Designing a minibinder against a NIL domain-containing protein

The target is a NIL domain-containing protein from Chthonomonadaceae, possibly one domain of the full protein.

Target sequence: MPSETVEINATPEMLTKPLIWRLGKLYNVVTRIKRARVTEDYGFVTLMLDGSTQEVDSAVNYLKSNKLITGGASTDYSAPRNEPENDIPQPNTIFVQLNTVSDDQAQSPVLYRLGKDFGTVIRLERAAFDEEVGGSVEVAISGDLSAVQRAIAYLHTTGINVNPRQRSVTDGGNL

Its site centres on a helical stretch from L145 to T158, joined by strand residues such as I94, N161 and P164 and loop residues such as G159, T170 and L175.

The starting binder is a helical miniprotein of 66 residues: SFEERIEKILKSAKFYSGDFQRNMLLNIFAILAKNEEYKKILKEKFSAFLGVSEEEFDKLLKELLQ

Co-folded model of the target and the binder:
Amino acid sequence: MPSETVEINATPEMLTKPLIWRLGKLYNVVTRIKRARVTEDYGFVTLMLDGSTQEVDSAVNYLKSNKLITGGASTDYSAPRNEPENDIPQPNTIFVQLNTVSDDQAQSPVLYRLGKDFGTVIRLERAAFDEEVGGSVEVAISGDLSAVQRAIAYLHTTGINVNPRQRSVTDGGNL
Amino acid sequence: SFEERIEKILKSAKFYSGDFQRNMLLNIFAILAKNEEYKKILKEKFSAFLGVSEEEFDKLLKELLQ
């Protein structure tokens, strides 16, 4: 299957959007972070996109049309009909810091799987990560209470160090 | 080592409480206990952490996985 690497420059406004999650909802591509440096002020994210040629091309055009990578979208590109608006209030949000401890973990599409396999919305909040040396990412995981429970449980089973952060909120009160 | 991994899981679990904490640990068990080497120690540690017997732990797990 073809793969393509894209380098994303994100503004602070775009950093509040769950980009990896959106790509997985819109297109049948597996996304993996190769490198990321994300702060509250800026974001550089290098993604590998794996899928059919058509799905990868569509994802790349989506990124171009949103000015996340350089270039103009193809003239026959159409914006997704109903891009997930999914800033629907998510009463259960858990913030976790993930630190990799092996090369296998650093090269796994963990954030893609969180969004795709568990029905949770994933936002990348901070990152200092490179697939060759590992690192950390901080993510917000939002959704239905049982979905968030399963997503967090999955993370603990991967061997990645999972550290909850203070800003976590669940439906019905405290954690 | 897997015991260190279990202890890290339980340390993080203290951040949660109530039904969320219990259900998270049950889901972790369901995934990790496929490895029989882990199963016995996971059940002992998780049930002790939750303050339930291993029999009650099994019952809760069944209810969760339905």
């Amino acid at each position: 299957m073809p793969s393509e690497t894209v380098e994303i420059n994100a503004t602070p406004e775009m950093l509040t959007k769950p980009l990896i999650w959106r790509l997985g909802k819109l297109y049948n591509v597996v996304t993996r972070i190769k490198r990321a440096r994300v702060t509250e002020d800026y974001g550089f994210v290098t993604l590998m996109l794996d899928g059919s040629t058509q799905e990868v091309d569509s994802a790349v055009n989506y990124l171009k049309s949103n000015k996340l990578i350089t270039g103009g979208a193809s003239t026959d590109y159409s914006a997704p009909r109903n891009e997930p608006e999914n800033d629907i209030p998510q009463p259960n949000t858990i913030f976790v810091q993930l630190n990799t401890v092996s090369d296998d973990q650093a090269q796994s599409p963990v954030l893609y799987r969180l969004g795709k396999d568990f029905g949770t919305v994933i936002r990348l909040e901070r990152a200092a990560f490179d697939e060759e040396v590992g690192g950390s990412v901080e993510v917000a995981i939002s959704g239905d209470l049982s979905a968030v429970q399963r997503a967090i449980a999955y993370l603990h089973t991967t061997g990645i160090n999972v550290n909850p952060r203070q800003r976590s909120v669940t439906d019905g009160g405290n954690l | 080592s897997f015991e260190e991994r279990i202890e890290k899981i339980l340390k993080s679990a203290k951040f949660y409480s109530g039904d969320f904490q219990r259900n998270m640990l049950l889901n972790i068990f369901a995934i990790l206990a496929k490895n029989e080497e882990y199963k016995k120690i996971l059940k002992e540690k998780f049930s002790a952490f939750l303050g339930v017997s291993e029999e009650e732990f099994d019952k809760l797990l069944k209810e969760l996985l339905q």

All substitutions are in the binder, and every residue numbered above 66 is the target's. Each step modifies the running best and is compared with it. Nothing is measured in a lab: structures and outcomes alike are computed predictions.

1. Binder R5, in helix 1, hydrogen-bonds to the backbone of target T157, and the loop residue S17 to that of L175. What does R5→W + S17→N do to affinity? Predicted affinity falls sharply, and the starting design stays. The variant cannot be placed reliably on the target. Either backbone bond may be disrupted, but the substitutions cannot be judged separately.

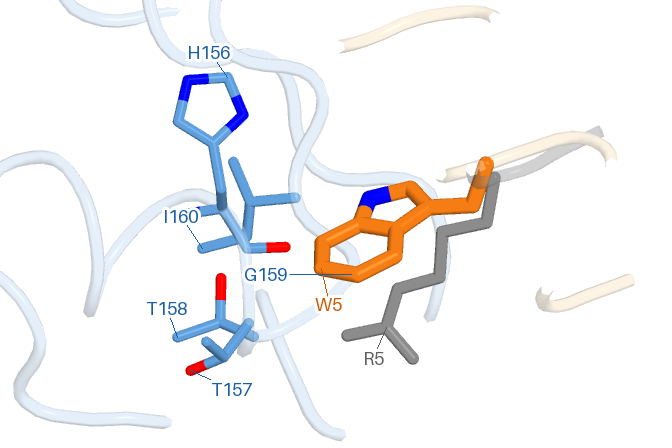
R5→W, overlaid on the earlier pose, with the old side chain gray, the new one orange and target H156 to I160 blue. These views use one predicted model apiece and draw its polar contacts as dashes; a bond that most other predictions lack is treated as absent in the text.

2. Binder I31, in helix 2, rests against target T157, while A48, in helix 3, makes no lasting contact. Is binding diminished by I31→L + A48→K? No, it is predicted to strengthen, and both substitutions carry forward. L31 touches A153 as well as T157, and K48 stays off the interface. Leucine may fit the target helix better, though an indirect benefit from lysine is also possible.

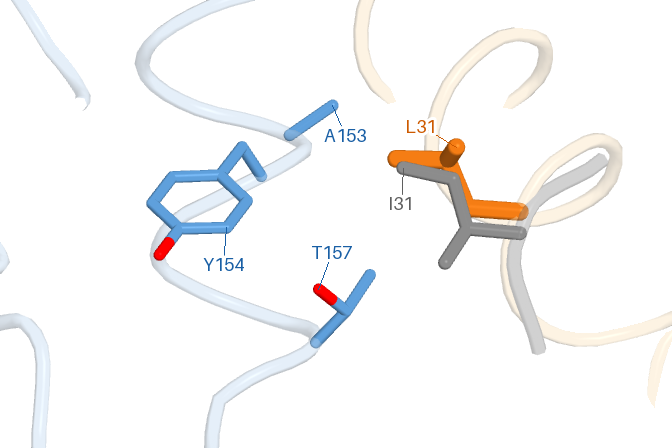
I31→L beside target A153, Y154 and T157.

3. Binder R5 lies against target T157 and bonds to its backbone, and L31 covers A153 and T157. Which way does R5→K + L31→K shift affinity? Downward, in the prediction, so neither is kept. K5 preserves arginine's contacts, while K31 leaves A153 and lies along F118, Y154 and T157. A charge on this largely nonpolar patch may be costly, although its effect is not isolated.

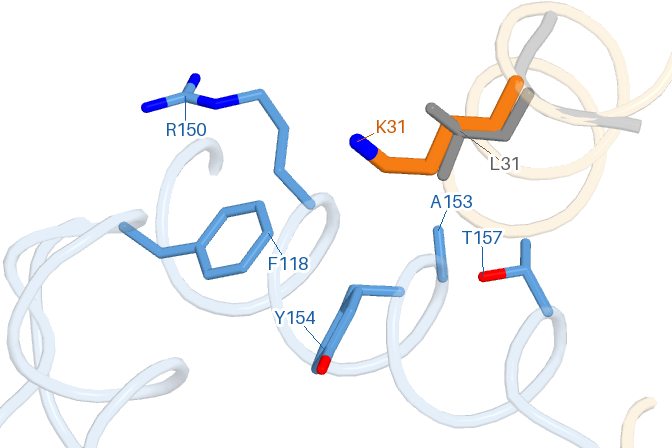
L31→K among target F118, R150, A153, Y154 and T157.

4. In helix 2, binder N23 leans on target Q149, and L31 on A153 and T157. True or false: would N23→T + L31→V cost some binding? True, the predicted loss is large, and the running best stands. T23 still meets Q149, but V31 reaches only T157. Shorter reach may matter, and both new residues branch near the backbone, which tends to destabilize helices.

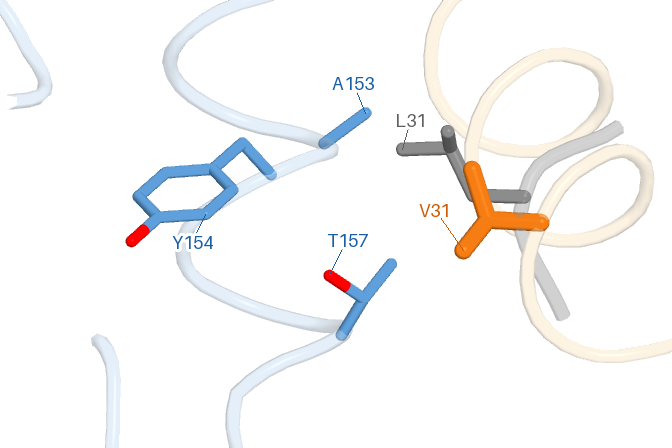
L31→V facing target A153, Y154 and T157.

5. The binder's loop residue Y16 touches target P164 and L175, and M24, in helix 2, sits against I152. How does Y16→I + M24→Q affect affinity? Computed affinity drops steeply, and the pair is discarded. No dependable bound arrangement emerges. Removing an aromatic ring and placing a polar amide beside I152 could each weaken nonpolar packing.

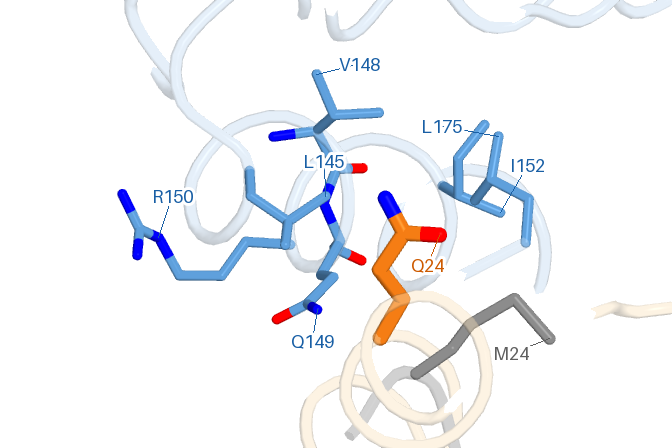
M24→Q, overlaid on the earlier pose, near target V148, Q149, I152 and L175.

6. Binder F20, in helix 2, nestles among target I94, L145, V148, Q149 and L175. Does F20→R diminish binding? Yes, greatly, by prediction, so phenylalanine stays. R20 keeps only L175 from that group and bonds to the backbone of N174. Helix 1 also loses packing on H156, T157 and P164, though K8 gains a bond to the G159 backbone. This greasy pocket probably cannot accommodate a charge.

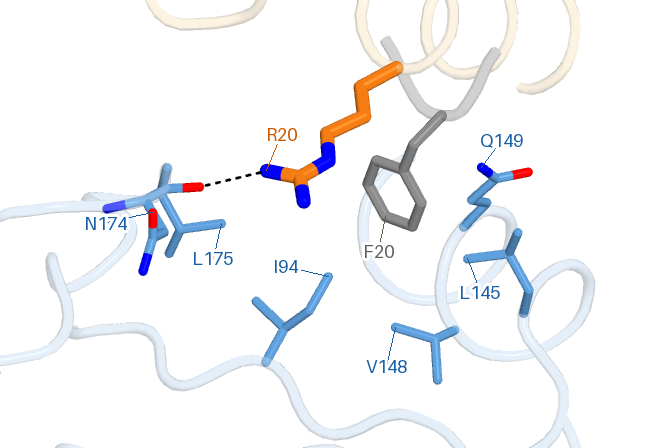
F20→R with target I94, L145, V148, Q149, N174 and L175.

7. Binder F15, at the end of helix 1, lies across target P164, R165 and Q166. In which direction does F15→V move affinity? Upward, as modelled, and valine joins the running best. V15 touches only P164, and a few contacts elsewhere lapse, but Y16 now packs against H156 and hydrogen-bonds to it, while M24 reaches A153. The smaller side chain may let its neighbour settle against the target helix.

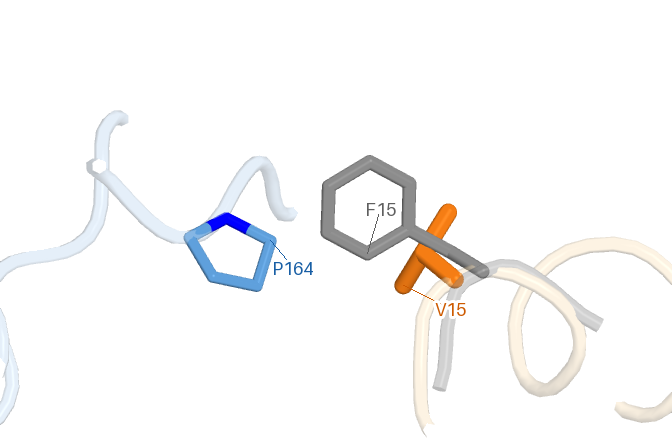
F15→V beside target P164, with the old binder overlaid on the new pose.

8. Binder R5 bonds to the backbone of target T157, and I28, in helix 2, contacts A153 and H156. Is it true that R5→H + I28→A sacrifices binding? No, predicted binding improves, and both are kept. H5 retains the bond and also rests on T157, while A28 only grazes A153 and T157. Y16 and F20 both gain contact with I152. Less bulk at position 28 may allow closer seating, but neither substitution can claim the gain alone.

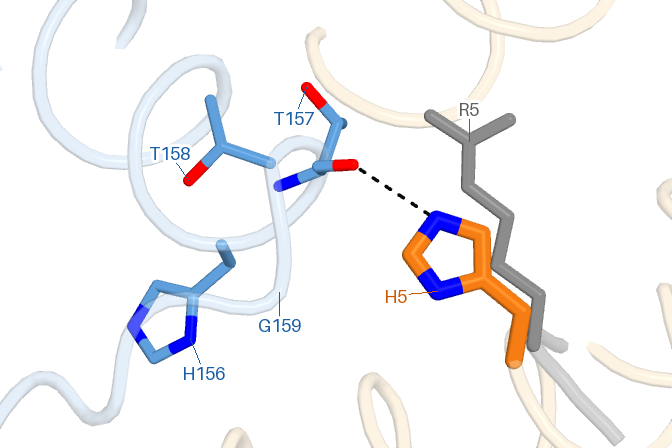
R5→H next to target H156, T157, T158 and G159.

9. Binder F20 now fills a pocket that includes target I94, L145, V148 and I152, and L32, in helix 2, touches T157. What is the effect of F20→R + L32→S? Expected affinity plunges, and the running best is unchanged. The model finds no convincing placement. Arginine's showing in step 6 could explain this, leaving serine's share unknown.

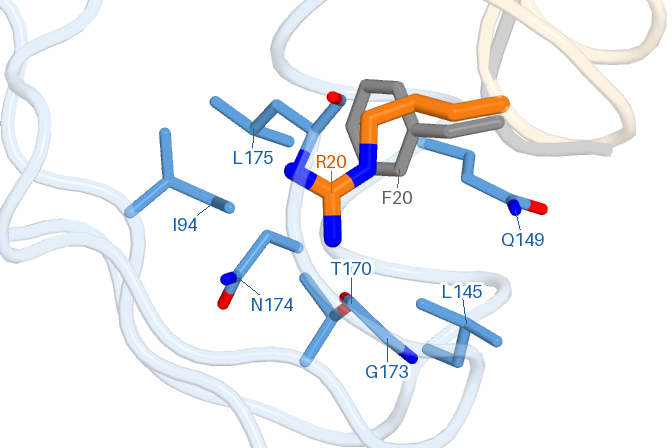
F20→R, overlaid on the earlier pose, amid target I94, L145, Q149, T170 and L175.

10. In the binder's loop, S17 hydrogen-bonds to the backbone of target L175. Is binding weaker with S17→F? Yes, it is predicted to be far weaker, so serine remains. The variant has no trustworthy bound structure to inspect. Phenylalanine's side chain cannot form such a hydrogen bond and may crowd the loop, suggesting a need for something small and polar.

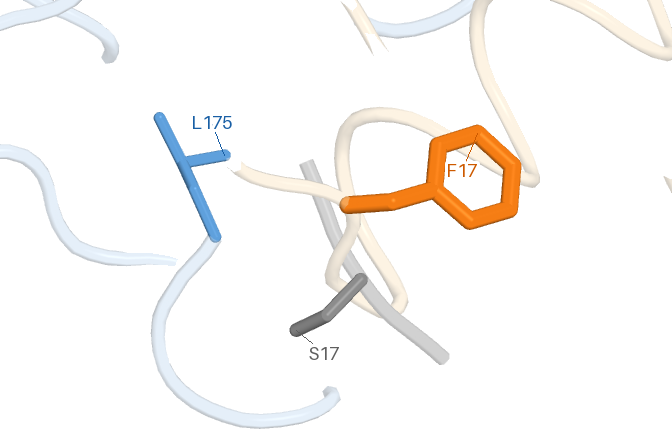
S17→F, overlaid on the earlier pose, beside target L175.

11. Binder H5 rests on target T157 and bonds to its backbone, while S12, also in helix 1, just brushes H156. Which way does H5→R + S12→G push affinity? Neither way: predicted affinity is about the same, and the pair is not adopted. R5 keeps the backbone bond, and G12 remains marginal to the interface. Neither histidine nor serine appears essential here.

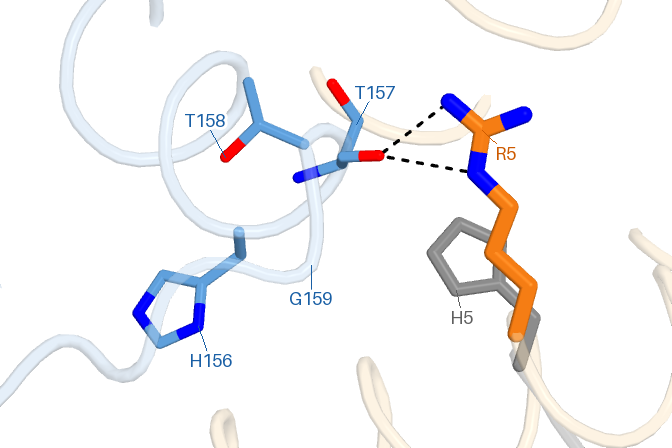
H5→R alongside target H156, T157, T158 and G159.

12. Binder Y16 contacts target I152, H156, P164 and L175, and hydrogen-bonds to H156. True or false: would Y16→F give up binding? True, with a large computed loss, so tyrosine is retained. F16 touches only I94 and P164, H5 shifts its backbone bond from T157 to H156, and K8 loses its bond to G159. Since only a hydroxyl is removed, its bond to H156 probably positions the ring and helps align helix 1.

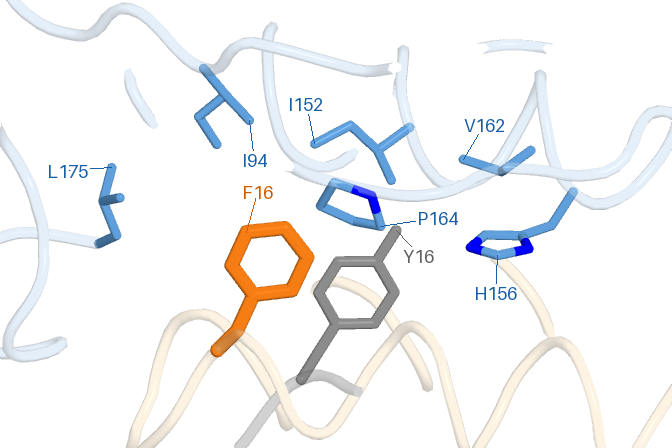
Y16→F among target I94, I152, H156, P164 and L175.

13. Binder K8, in helix 1, hydrogen-bonds to target N161 and the backbone of G159, and L32 leans on T157. How does affinity respond to K8→I + L32→D? It falls heavily in the prediction, and both are dropped. I8 makes no stable contact, while D32 still meets T157. Lost hydrogen bonds and a partly buried carboxylate are both plausible causes.

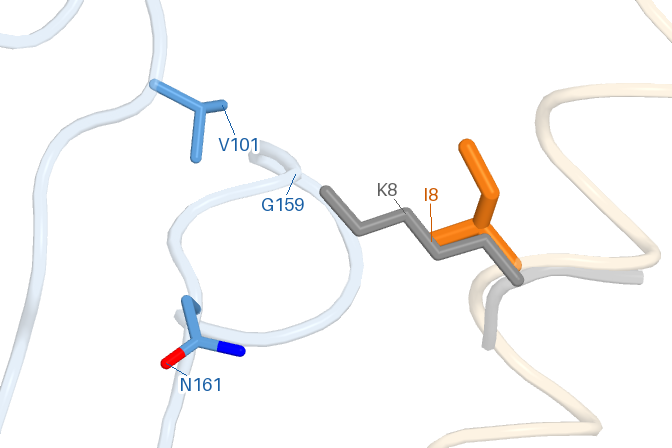
K8→I near target V101, G159 and N161.

14. Binder H5 holds target T157 through packing and a backbone bond, and L31 spans A153, Y154 and T157. Does H5→R + L31→I reduce binding? No, modelled binding is roughly unchanged, and the running best stays. R5 keeps the bond, and I31 touches the same residues as leucine. Either isomer seems to serve here, which cautions against crediting step 2 to leucine alone.

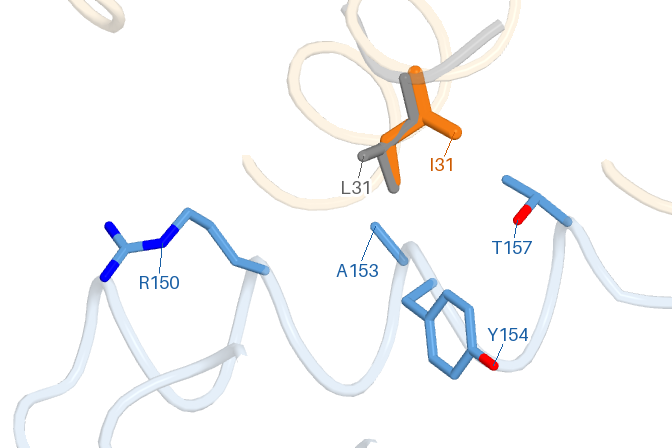
L31→I against target R150, A153, Y154 and T157.

15. Binder M24 lies against target I152, A153 and H156. Where does M24→W take affinity? Far downward, by prediction, so methionine stays. W24 keeps those partners and adds a bond to the I152 backbone, while F20 loses touch with I152. The contacts alone do not explain so large a drop, though the rigid ring may crowd F20.

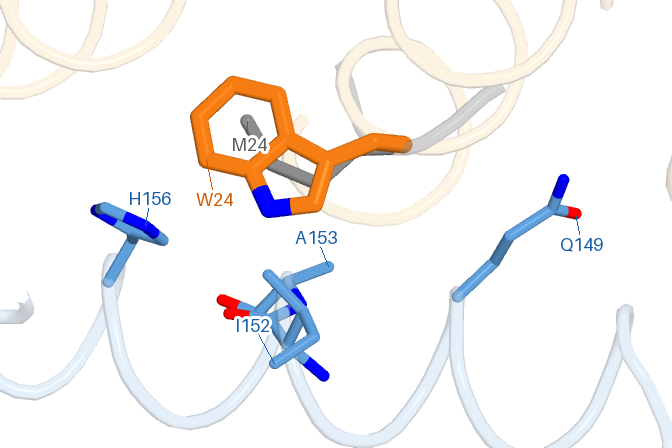
M24→W with target Q149, I152, A153 and H156.

The best design overall comes from step 8 and carries R5→H + F15→V + I28→A + I31→L + A48→K. Its interface is confidently modelled, and it is predicted to bind far better than the start.

Final sequence: SFEEHIEKILKSAKVYSGDFQRNMLLNAFALLAKNEEYKKILKEKFSKFLGVSEEEFDKLLKELLQ

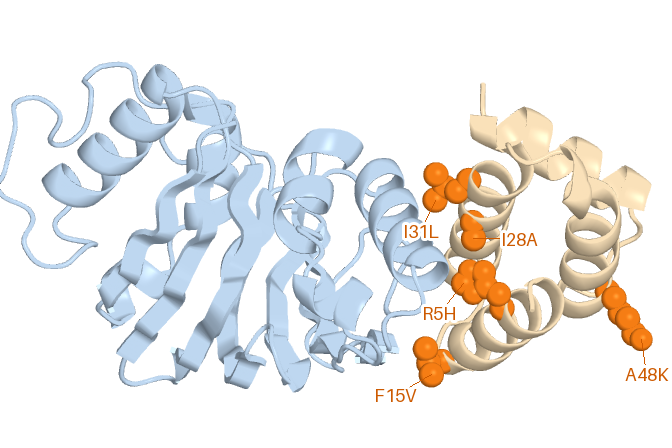
The final complex, with the target pale blue, the binder pale orange and side chains that differ from the start as orange spheres.

The predictions favor a nonpolar core held in place by hydrogen bonds. Single substitutions give the clearest evidence: the binder does best with phenylalanine at 20 in the pocket around target L145 and I152, tyrosine at 16 bonding to H156, a small serine at 17 bonding to the L175 backbone, a flexible methionine at 24 and a compact valine at 15. Paired substitutions more tentatively support histidine or arginine at 5 for the T157 backbone, lysine at 8 for G159 and N161, a small residue at 28, leucine or isoleucine at 31 and leucine at 32.

The predictions disfavor arginine at 20, bulky rings at 17 or 24 and loss of the hydroxyl at 16. Charges at 31 and 32 are probably also best avoided.